Designing an antibody Fv against a Staphylococcus aureus DUF1433 protein

Our target is a DUF1433 domain-containing protein from Staphylococcus aureus: MIILILILGGIFLKMKYDEKKYYDEQKERITIYMKYNVKGYKNISFANFKENPMDGYSISGYINNDKKLSFTAGIRSVDDFQFDTDISYTDELGRKFNKNPKSVSEIKKEQNTSNK

Our starting binder is an antibody Fv: VH: EVQLQESGPSLVKPSQTLSLTCSVTGDSITRYSWSWIRKFPGNKLEYMGYIDKYGDTDYHPSLKSRISITRDTSKNQYYLQLNSVTTEDTATYYCASLSKNVWGAGTTVTVSS VL: DIVLTQSPATLSVTPGDSVSLSCRASQSIQNKLHWYQQKSHESPRLLIKYARVPLSGIPSRFSGSGSGTDFTLSINSVETEDFGMYFCQQSDDWTYTFGGGTKLEIK

Predicted complex (target, then binder):
Amino acid sequence: MIILILILGGIFLKMKYDEKKYYDEQKERITIYMKYNVKGYKNISFANFKENPMDGYSISGYINNDKKLSFTAGIRSVDDFQFDTDISYTDELGRKFNKNPKSVSEIKKEQNTSNK
Amino acid sequence: EVQLQESGPSLVKPSQTLSLTCSVTGDSITRYSWSWIRKFPGNKLEYMGYIDKYGDTDYHPSLKSRISITRDTSKNQYYLQLNSVTTEDTATYYCASLSKNVWGAGTTVTVSS
Amino acid sequence: DIVLTQSPATLSVTPGDSVSLSCRASQSIQNKLHWYQQKSHESPRLLIKYARVPLSGIPSRFSGSGSGTDFTLSINSVETEDFGMYFCQQSDDWTYTFGGGTKLEIK
């Protein structure tokens, strides 16, 4: 009984660690996206992380300590469950986007090529 | 392989509560979101709502006052309750995981005196 | 609610014909439009997700196109097994609205 409870407790803690690591990775990807695609980017704050019953997850937040600059990022199966470019936003945030925003995959590819 | 099976009454009287069960095999219901969808006579589909892997629910606004989706993780089942039914609630009811693209076979419920 | 309008309501074709099924959204839903097939006495089957991405195992004769408000499901050289109902569905908001359907039937 006690040994089984400890084993189940250890499995639960490992799952929580992996979930947090996954969420932190997606937040980092959203941060990269905002930094490279949004004029006047200063900082980012994250609010909600939700499962989407159709596919994957969404992460909401806002930039520059201004909730009028809000977004919702989609993390989809077609992007191998890694945030890439699926984002919606307020009109005010939309006006700050570059005309041809790059996906996280494109940004990372350019960074790797530049370092070579 | 994940499989779903709807069960419940095929006939319900107007003003009563329609109660359906979806039995899930092949995986735990705590891993995905689970939906209820119905198909009316005339082949129109309506998304009714879902329960997520944490047990939180969202419902279609037109049904929000009379729908409830719940689950029992120990039985690996989730449920639909639709209160105050009318003949307009006559439909085939499906349980589904949209993310896994897995649907039950559907159960036809007739609302009639 | 986001309304999806499918047209035509019925397509009558001969096997071998190529067809296009239309779905129009009442507001932009980006690429968040999915296509289902439902044959008689079967449950719906997802064919295309995110407007253009076929699921594994879907015949290559099925393809999707469009973005924003106008979406198309194309079937190149219809086969007898393709007859049935086709529905579009949006996932841009949590209401997950379905279109009214297009019936593909033999001429």

Numbering runs sequentially along each chain, and binder residues are always marked heavy or light. All structures and binding changes here are computed predictions, not laboratory measurements.

At the site, a target loop presents nonpolar Pro53 and Met54, just after charged Lys50 and Glu51. The surface also includes Arg76 and a stretch from Asp86 to Tyr89. Initially, heavy Ser33 and heavy Tyr50 lie against target Pro53, while heavy Leu98 and several light side chains gather around target Met54.

We begin with heavy p.Leu98Tyr / light p.Ser91Asp, which underperforms the starting design in silico. Both original residues touch target Met54, and the variant cannot be placed reliably. Added bulk or a charge may suit that methionine poorly, but this step cannot separate the two.

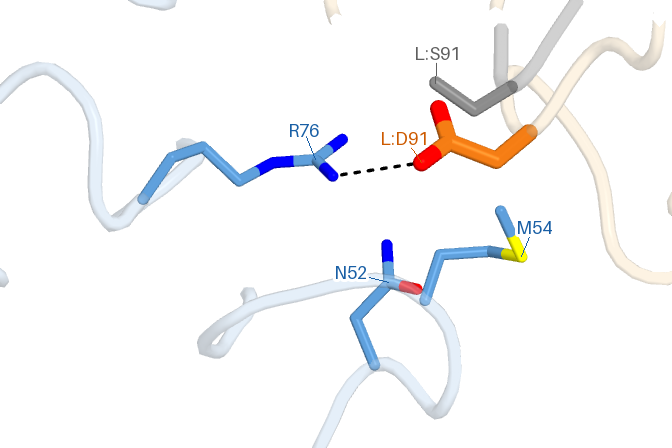
Light p.Ser91Asp with target Asn52, Met54 and Arg76, showing the old side chain in gray, the new in orange and the target in blue. Here and below, any dashes link polar atoms that lie close in one sampled model; the description keeps to bonds found in a majority of the models.

Next, light p.Ser91Val alone also underperforms in silico. The serine rests against target Met54; with valine, the pose is uncertain. Since even a nonpolar replacement fails beside methionine, the position may need something small.

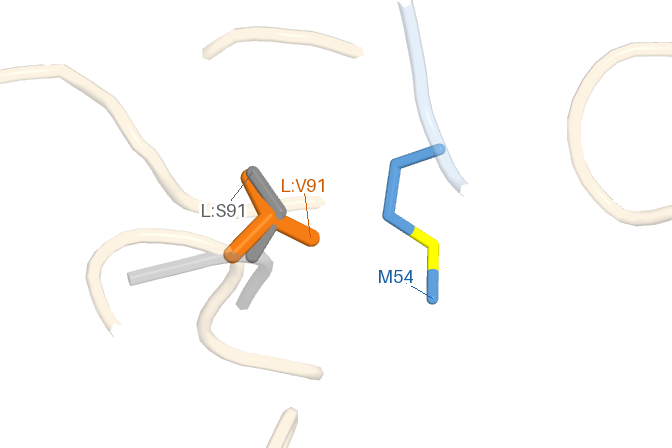
Light p.Ser91Val beside target Met54.

With heavy p.Tyr50Phe / light p.Tyr50Leu, the design underperforms by a wide margin in silico. Heavy Tyr50, against target Pro53, loses its hydroxyl. Light Tyr50, which hydrogen-bonds to target Asp55 and lies against Asp55, Arg76 and Val78, loses both hydroxyl and ring. No dependable pose emerges, and either mutation could be responsible.

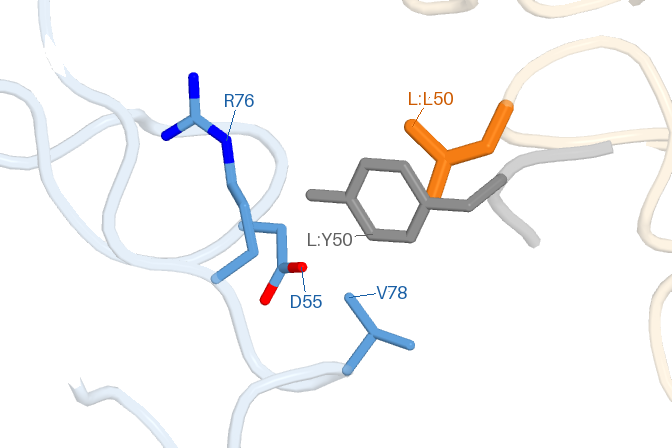
Light p.Tyr50Leu with target Asp55, Arg76 and Val78.

Now take heavy p.Tyr32Ser / light p.Gln30Phe, which outperforms the start in silico and becomes the running best. Light Gln30 only grazes target Asp86, Ile87 and Ser88, whereas phenylalanine settles against target Ser88 and Tyr89. Light Asp92 gains a hydrogen bond to target Ser88, although light Leu46 and light Ser91 leave target Met54. Heavy position 32 merely brushes target Glu51 either way, so the broad aromatic face is the likelier explanation, though it is not tested alone.

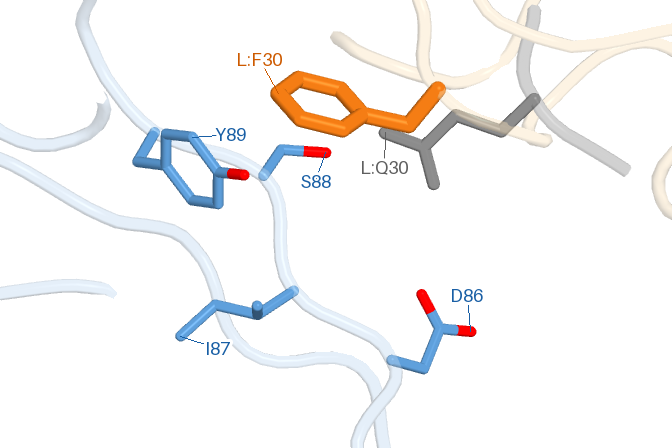
Light p.Gln30Phe with target Asp86, Ile87, Ser88 and Tyr89.

The combination heavy p.Asp58Glu / heavy p.Ser99Arg / light p.Phe30Trp / light p.Asn31His underperforms the running best in silico. Heavy Glu58 preserves a salt bridge to target Lys50, and heavy Arg99 adds one to target Glu51. However, light Trp30 misses target Tyr89, light His31 finds no stable partner, and hydrogen bonds from heavy Lys53 and light Asp92 disappear. Those losses may outweigh the new charge pair.

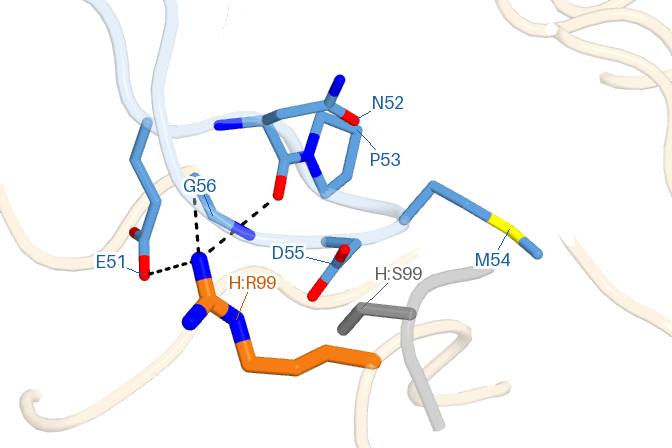
Heavy p.Ser99Arg with the target stretch from Glu51 to Gly56.

For heavy p.Ser35Lys / light p.Asp92Leu, the result is severe underperformance in silico. Heavy Lys35 hydrogen-bonds to target Ser77, but the pose shifts, and heavy Ser33 and heavy Tyr50 come off target Pro53. Light Leu92 gives up the hydrogen bond to target Ser88 without replacing it. A long lysine near the proline may dislodge the loop, though we cannot apportion the blame.

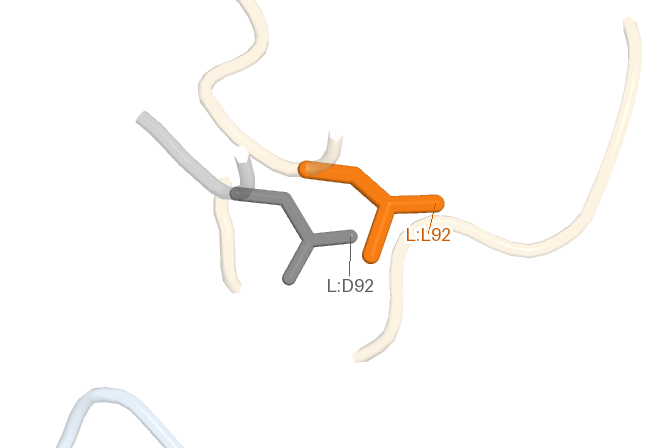
Light p.Asp92Leu, with the old binder laid onto the new pose and no target residue close enough to draw.

On its own, heavy p.Arg31Ser underperforms in silico. The arginine only skims target Glu51, and serine makes no lasting contact. Elsewhere, light Phe30 and light Asp92 lose their hold around target Ser88. The local contacts do not explain that effect.

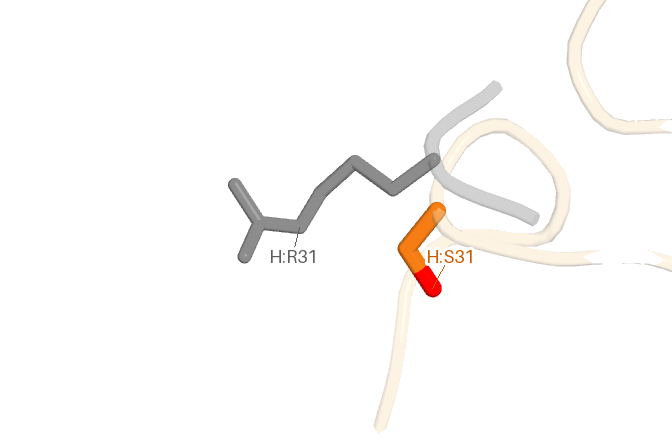
Heavy p.Arg31Ser, with no target residue within drawing range.

Then comes heavy p.Leu98Trp, which greatly underperforms in silico. Leucine sits against target Met54, and tryptophan leaves no trustworthy pose. Together with the earlier tyrosine variant, this suggests too little room for a large ring.

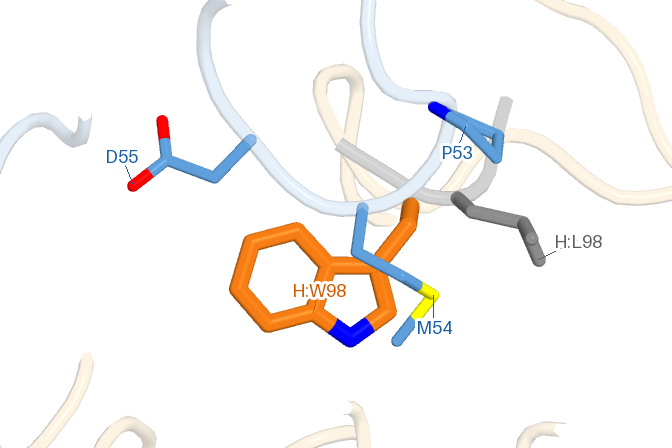
Heavy p.Leu98Trp with target Pro53, Met54 and Asp55.

With light p.Asp92Met, the design outperforms the running best in silico, and we carry it forward. Methionine rests against target Ser88 in place of the hydrogen bond, and a backbone hydrogen bond to target Arg76 appears. The pose shifts: light Lys32 presses against target Arg76 and Asp86, while heavy-chain hydrogen bonds to target Glu51 give way to a salt bridge from heavy Lys53. An unbranched, flexible side chain may fit here especially well, although leucine was only tried alongside another mutation.

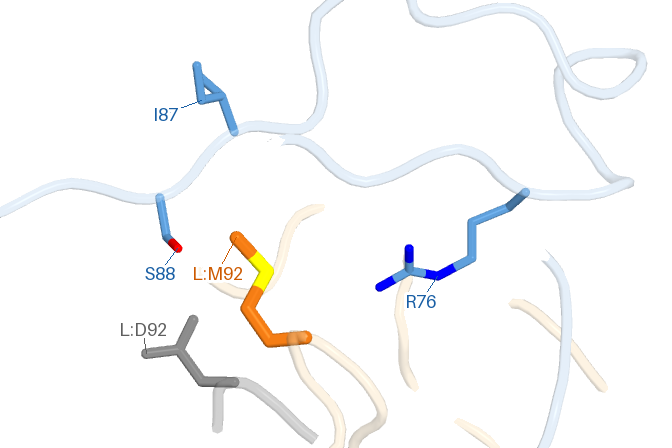
Light p.Asp92Met with target Arg76, Ile87 and Ser88.

The mutation light p.Tyr96Asn roughly matches the running best in silico and is not kept. Tyrosine contacts target Pro53 and Met54 and hydrogen-bonds to the latter's backbone; asparagine hardly reaches them. New packing may compensate, with heavy Tyr54 meeting target Lys16 and Glu19, and heavy Leu98 meeting target Pro53.

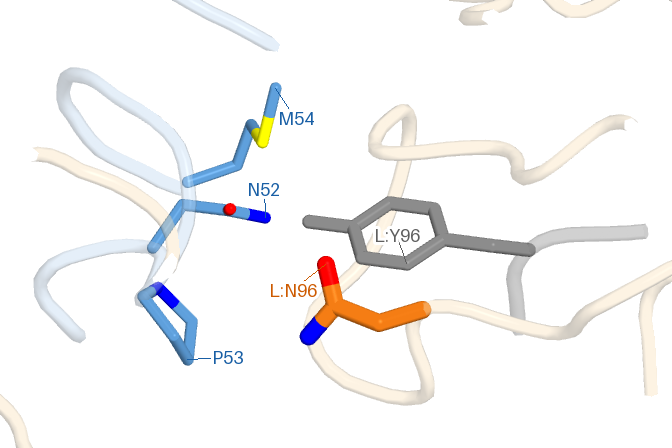
Light p.Tyr96Asn with target Asn52, Pro53 and Met54.

Consider heavy p.Asp58Trp / light p.Ser91Pro, which underperforms sharply in silico. Tryptophan forfeits the salt bridge to target Lys50 and finds no steady partner. Proline keeps a backbone hydrogen bond to target Arg76 and touches target Met54, but light Met92 loses its bond to that arginine and light Tyr96 loses that methionine. Both the missing charge and a stiffened loop could contribute.

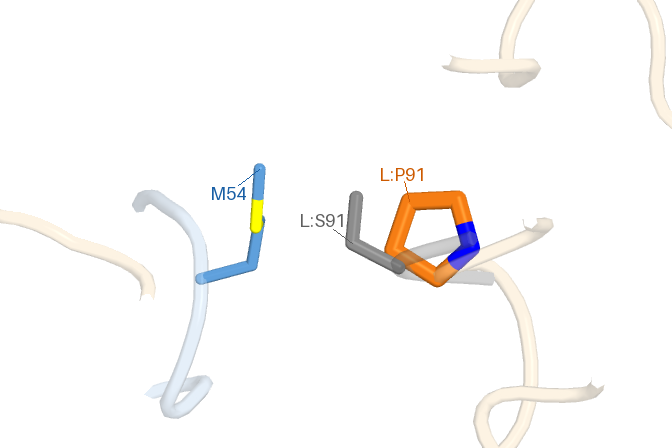
Light p.Ser91Pro beside target Met54.

The pair light p.Lys32Asp / light p.Tyr50Arg outperforms in silico, giving a new running best. Light position 32 switches its salt bridge from target Asp86 to target Arg76. Light Arg50 gives up tyrosine's hydrogen bond and packing but takes over the bridge to target Asp86. Each new side chain also lies near a like charge, yet pairing both target charges apparently outweighs that cost. In addition, light Gln27 and light Ser28 gain hydrogen bonds to target Ser88, and heavy Ser99 meets target Met54.

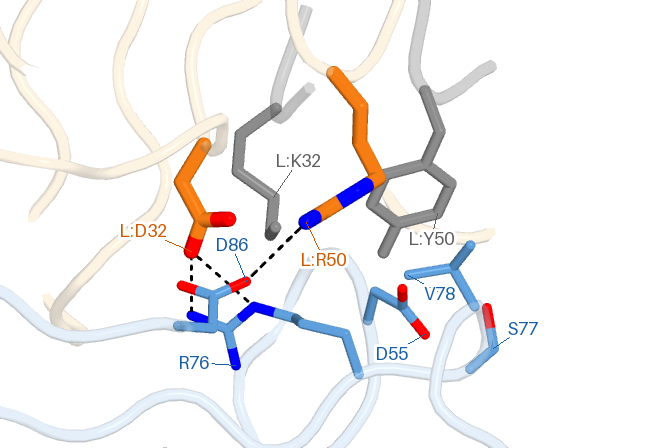
Light p.Lys32Asp / light p.Tyr50Arg with target Asp55, Arg76, Ser77, Val78 and Asp86.

Introducing heavy p.Tyr50His / light p.Ser91Arg makes the design underperform drastically in silico. Beforehand, heavy Tyr50 lies against target Pro53, and light Ser91 has backbone hydrogen bonds with target Asn52 and Arg76. Afterward, the pose is unreliable. Crowding by arginine would fit the other results at light position 91, but histidine may cost something too.

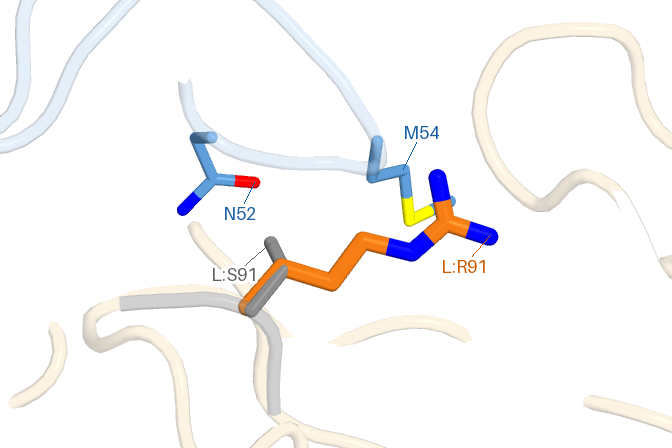
Light p.Ser91Arg, laid onto the earlier design's pose, with target Asn52 and Met54.

With heavy p.Ser32Tyr / light p.Thr95Ile, performance stays about level in silico, so the running best stands. Neither position steadily touches the target, before or after. Restoring heavy Tyr32 at no evident cost supports the idea that light Phe30 drove their earlier joint gain.

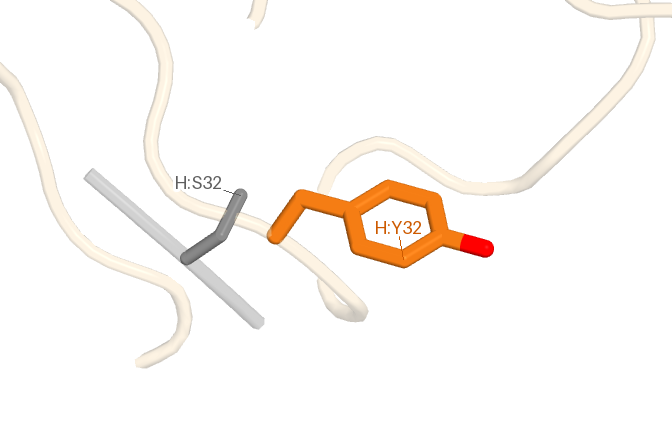
Heavy p.Ser32Tyr, with no target residue near enough to show.

The step heavy p.Ile29Val / heavy p.Asp52Asn / light p.Ser28Tyr / light p.Thr95Ile outperforms the running best in silico and is kept. Heavy Asp52 has no stable contact, whereas asparagine touches and hydrogen-bonds to target Glu51, plausibly because a neutral amide avoids repulsion between acids. Heavy Ser33 regains its bond to that glutamate. Light Tyr28 retains serine's contacts with target Ser88 and Tyr89 and adds a backbone-to-backbone hydrogen bond with the latter. Heavy Val29 and light Ile95 make no steady contact, but no single mutation can take the credit.

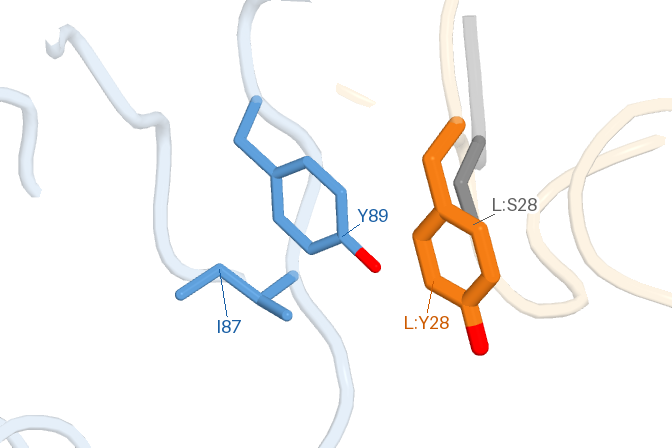
Light p.Ser28Tyr with target Ile87 and Tyr89.

That gives the overall best design, which far outperforms the start in silico and has a confidently predicted interface. It carries heavy p.Ile29Val / p.Tyr32Ser / p.Asp52Asn and light p.Ser28Tyr / p.Gln30Phe / p.Lys32Asp / p.Tyr50Arg / p.Asp92Met / p.Thr95Ile.

Here is its sequence: VH: EVQLQESGPSLVKPSQTLSLTCSVTGDSVTRSSWSWIRKFPGNKLEYMGYINKYGDTDYHPSLKSRISITRDTSKNQYYLQLNSVTTEDTATYYCASLSKNVWGAGTTVTVSS VL: DIVLTQSPATLSVTPGDSVSLSCRASQYIFNDLHWYQQKSHESPRLLIKRARVPLSGIPSRFSGSGSGTDFTLSINSVETEDFGMYFCQQSMDWIYTFGGGTKLEIK

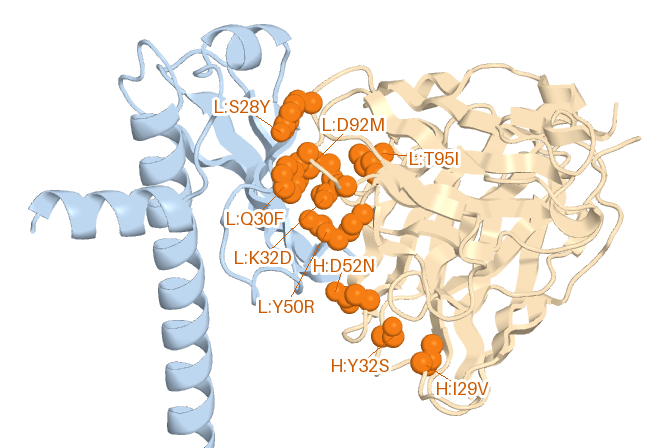
The whole final complex, with the target in pale blue, the binder in pale orange and side chains that differ from the start as orange spheres.

So what does this target want? Around its Pro53 and Met54, the predictions favor a close-fitting cradle: aromatic heavy Tyr50, medium-sized nonpolar heavy Leu98 and small light Ser91. For its charges, they favor complementary partners, with heavy Asp58 facing target Lys50, light Asp32 facing target Arg76 and light Arg50 facing target Asp86, while neutral heavy Asn52 and heavy Ser33 hydrogen-bond to target Glu51. Along target Thr85 to Tyr89, they favor packing from aromatic light Phe30 and flexible light Met92, supported by backbone hydrogen bonding at light Tyr28.

The predictions argue against large rings at heavy position 98, anything bulkier than serine at light position 91, and shortening heavy Arg31 to serine. More tentatively, since these mutations came in combinations, they discourage lysine at heavy position 35, replacing heavy Tyr50 and removing the acid at heavy position 58.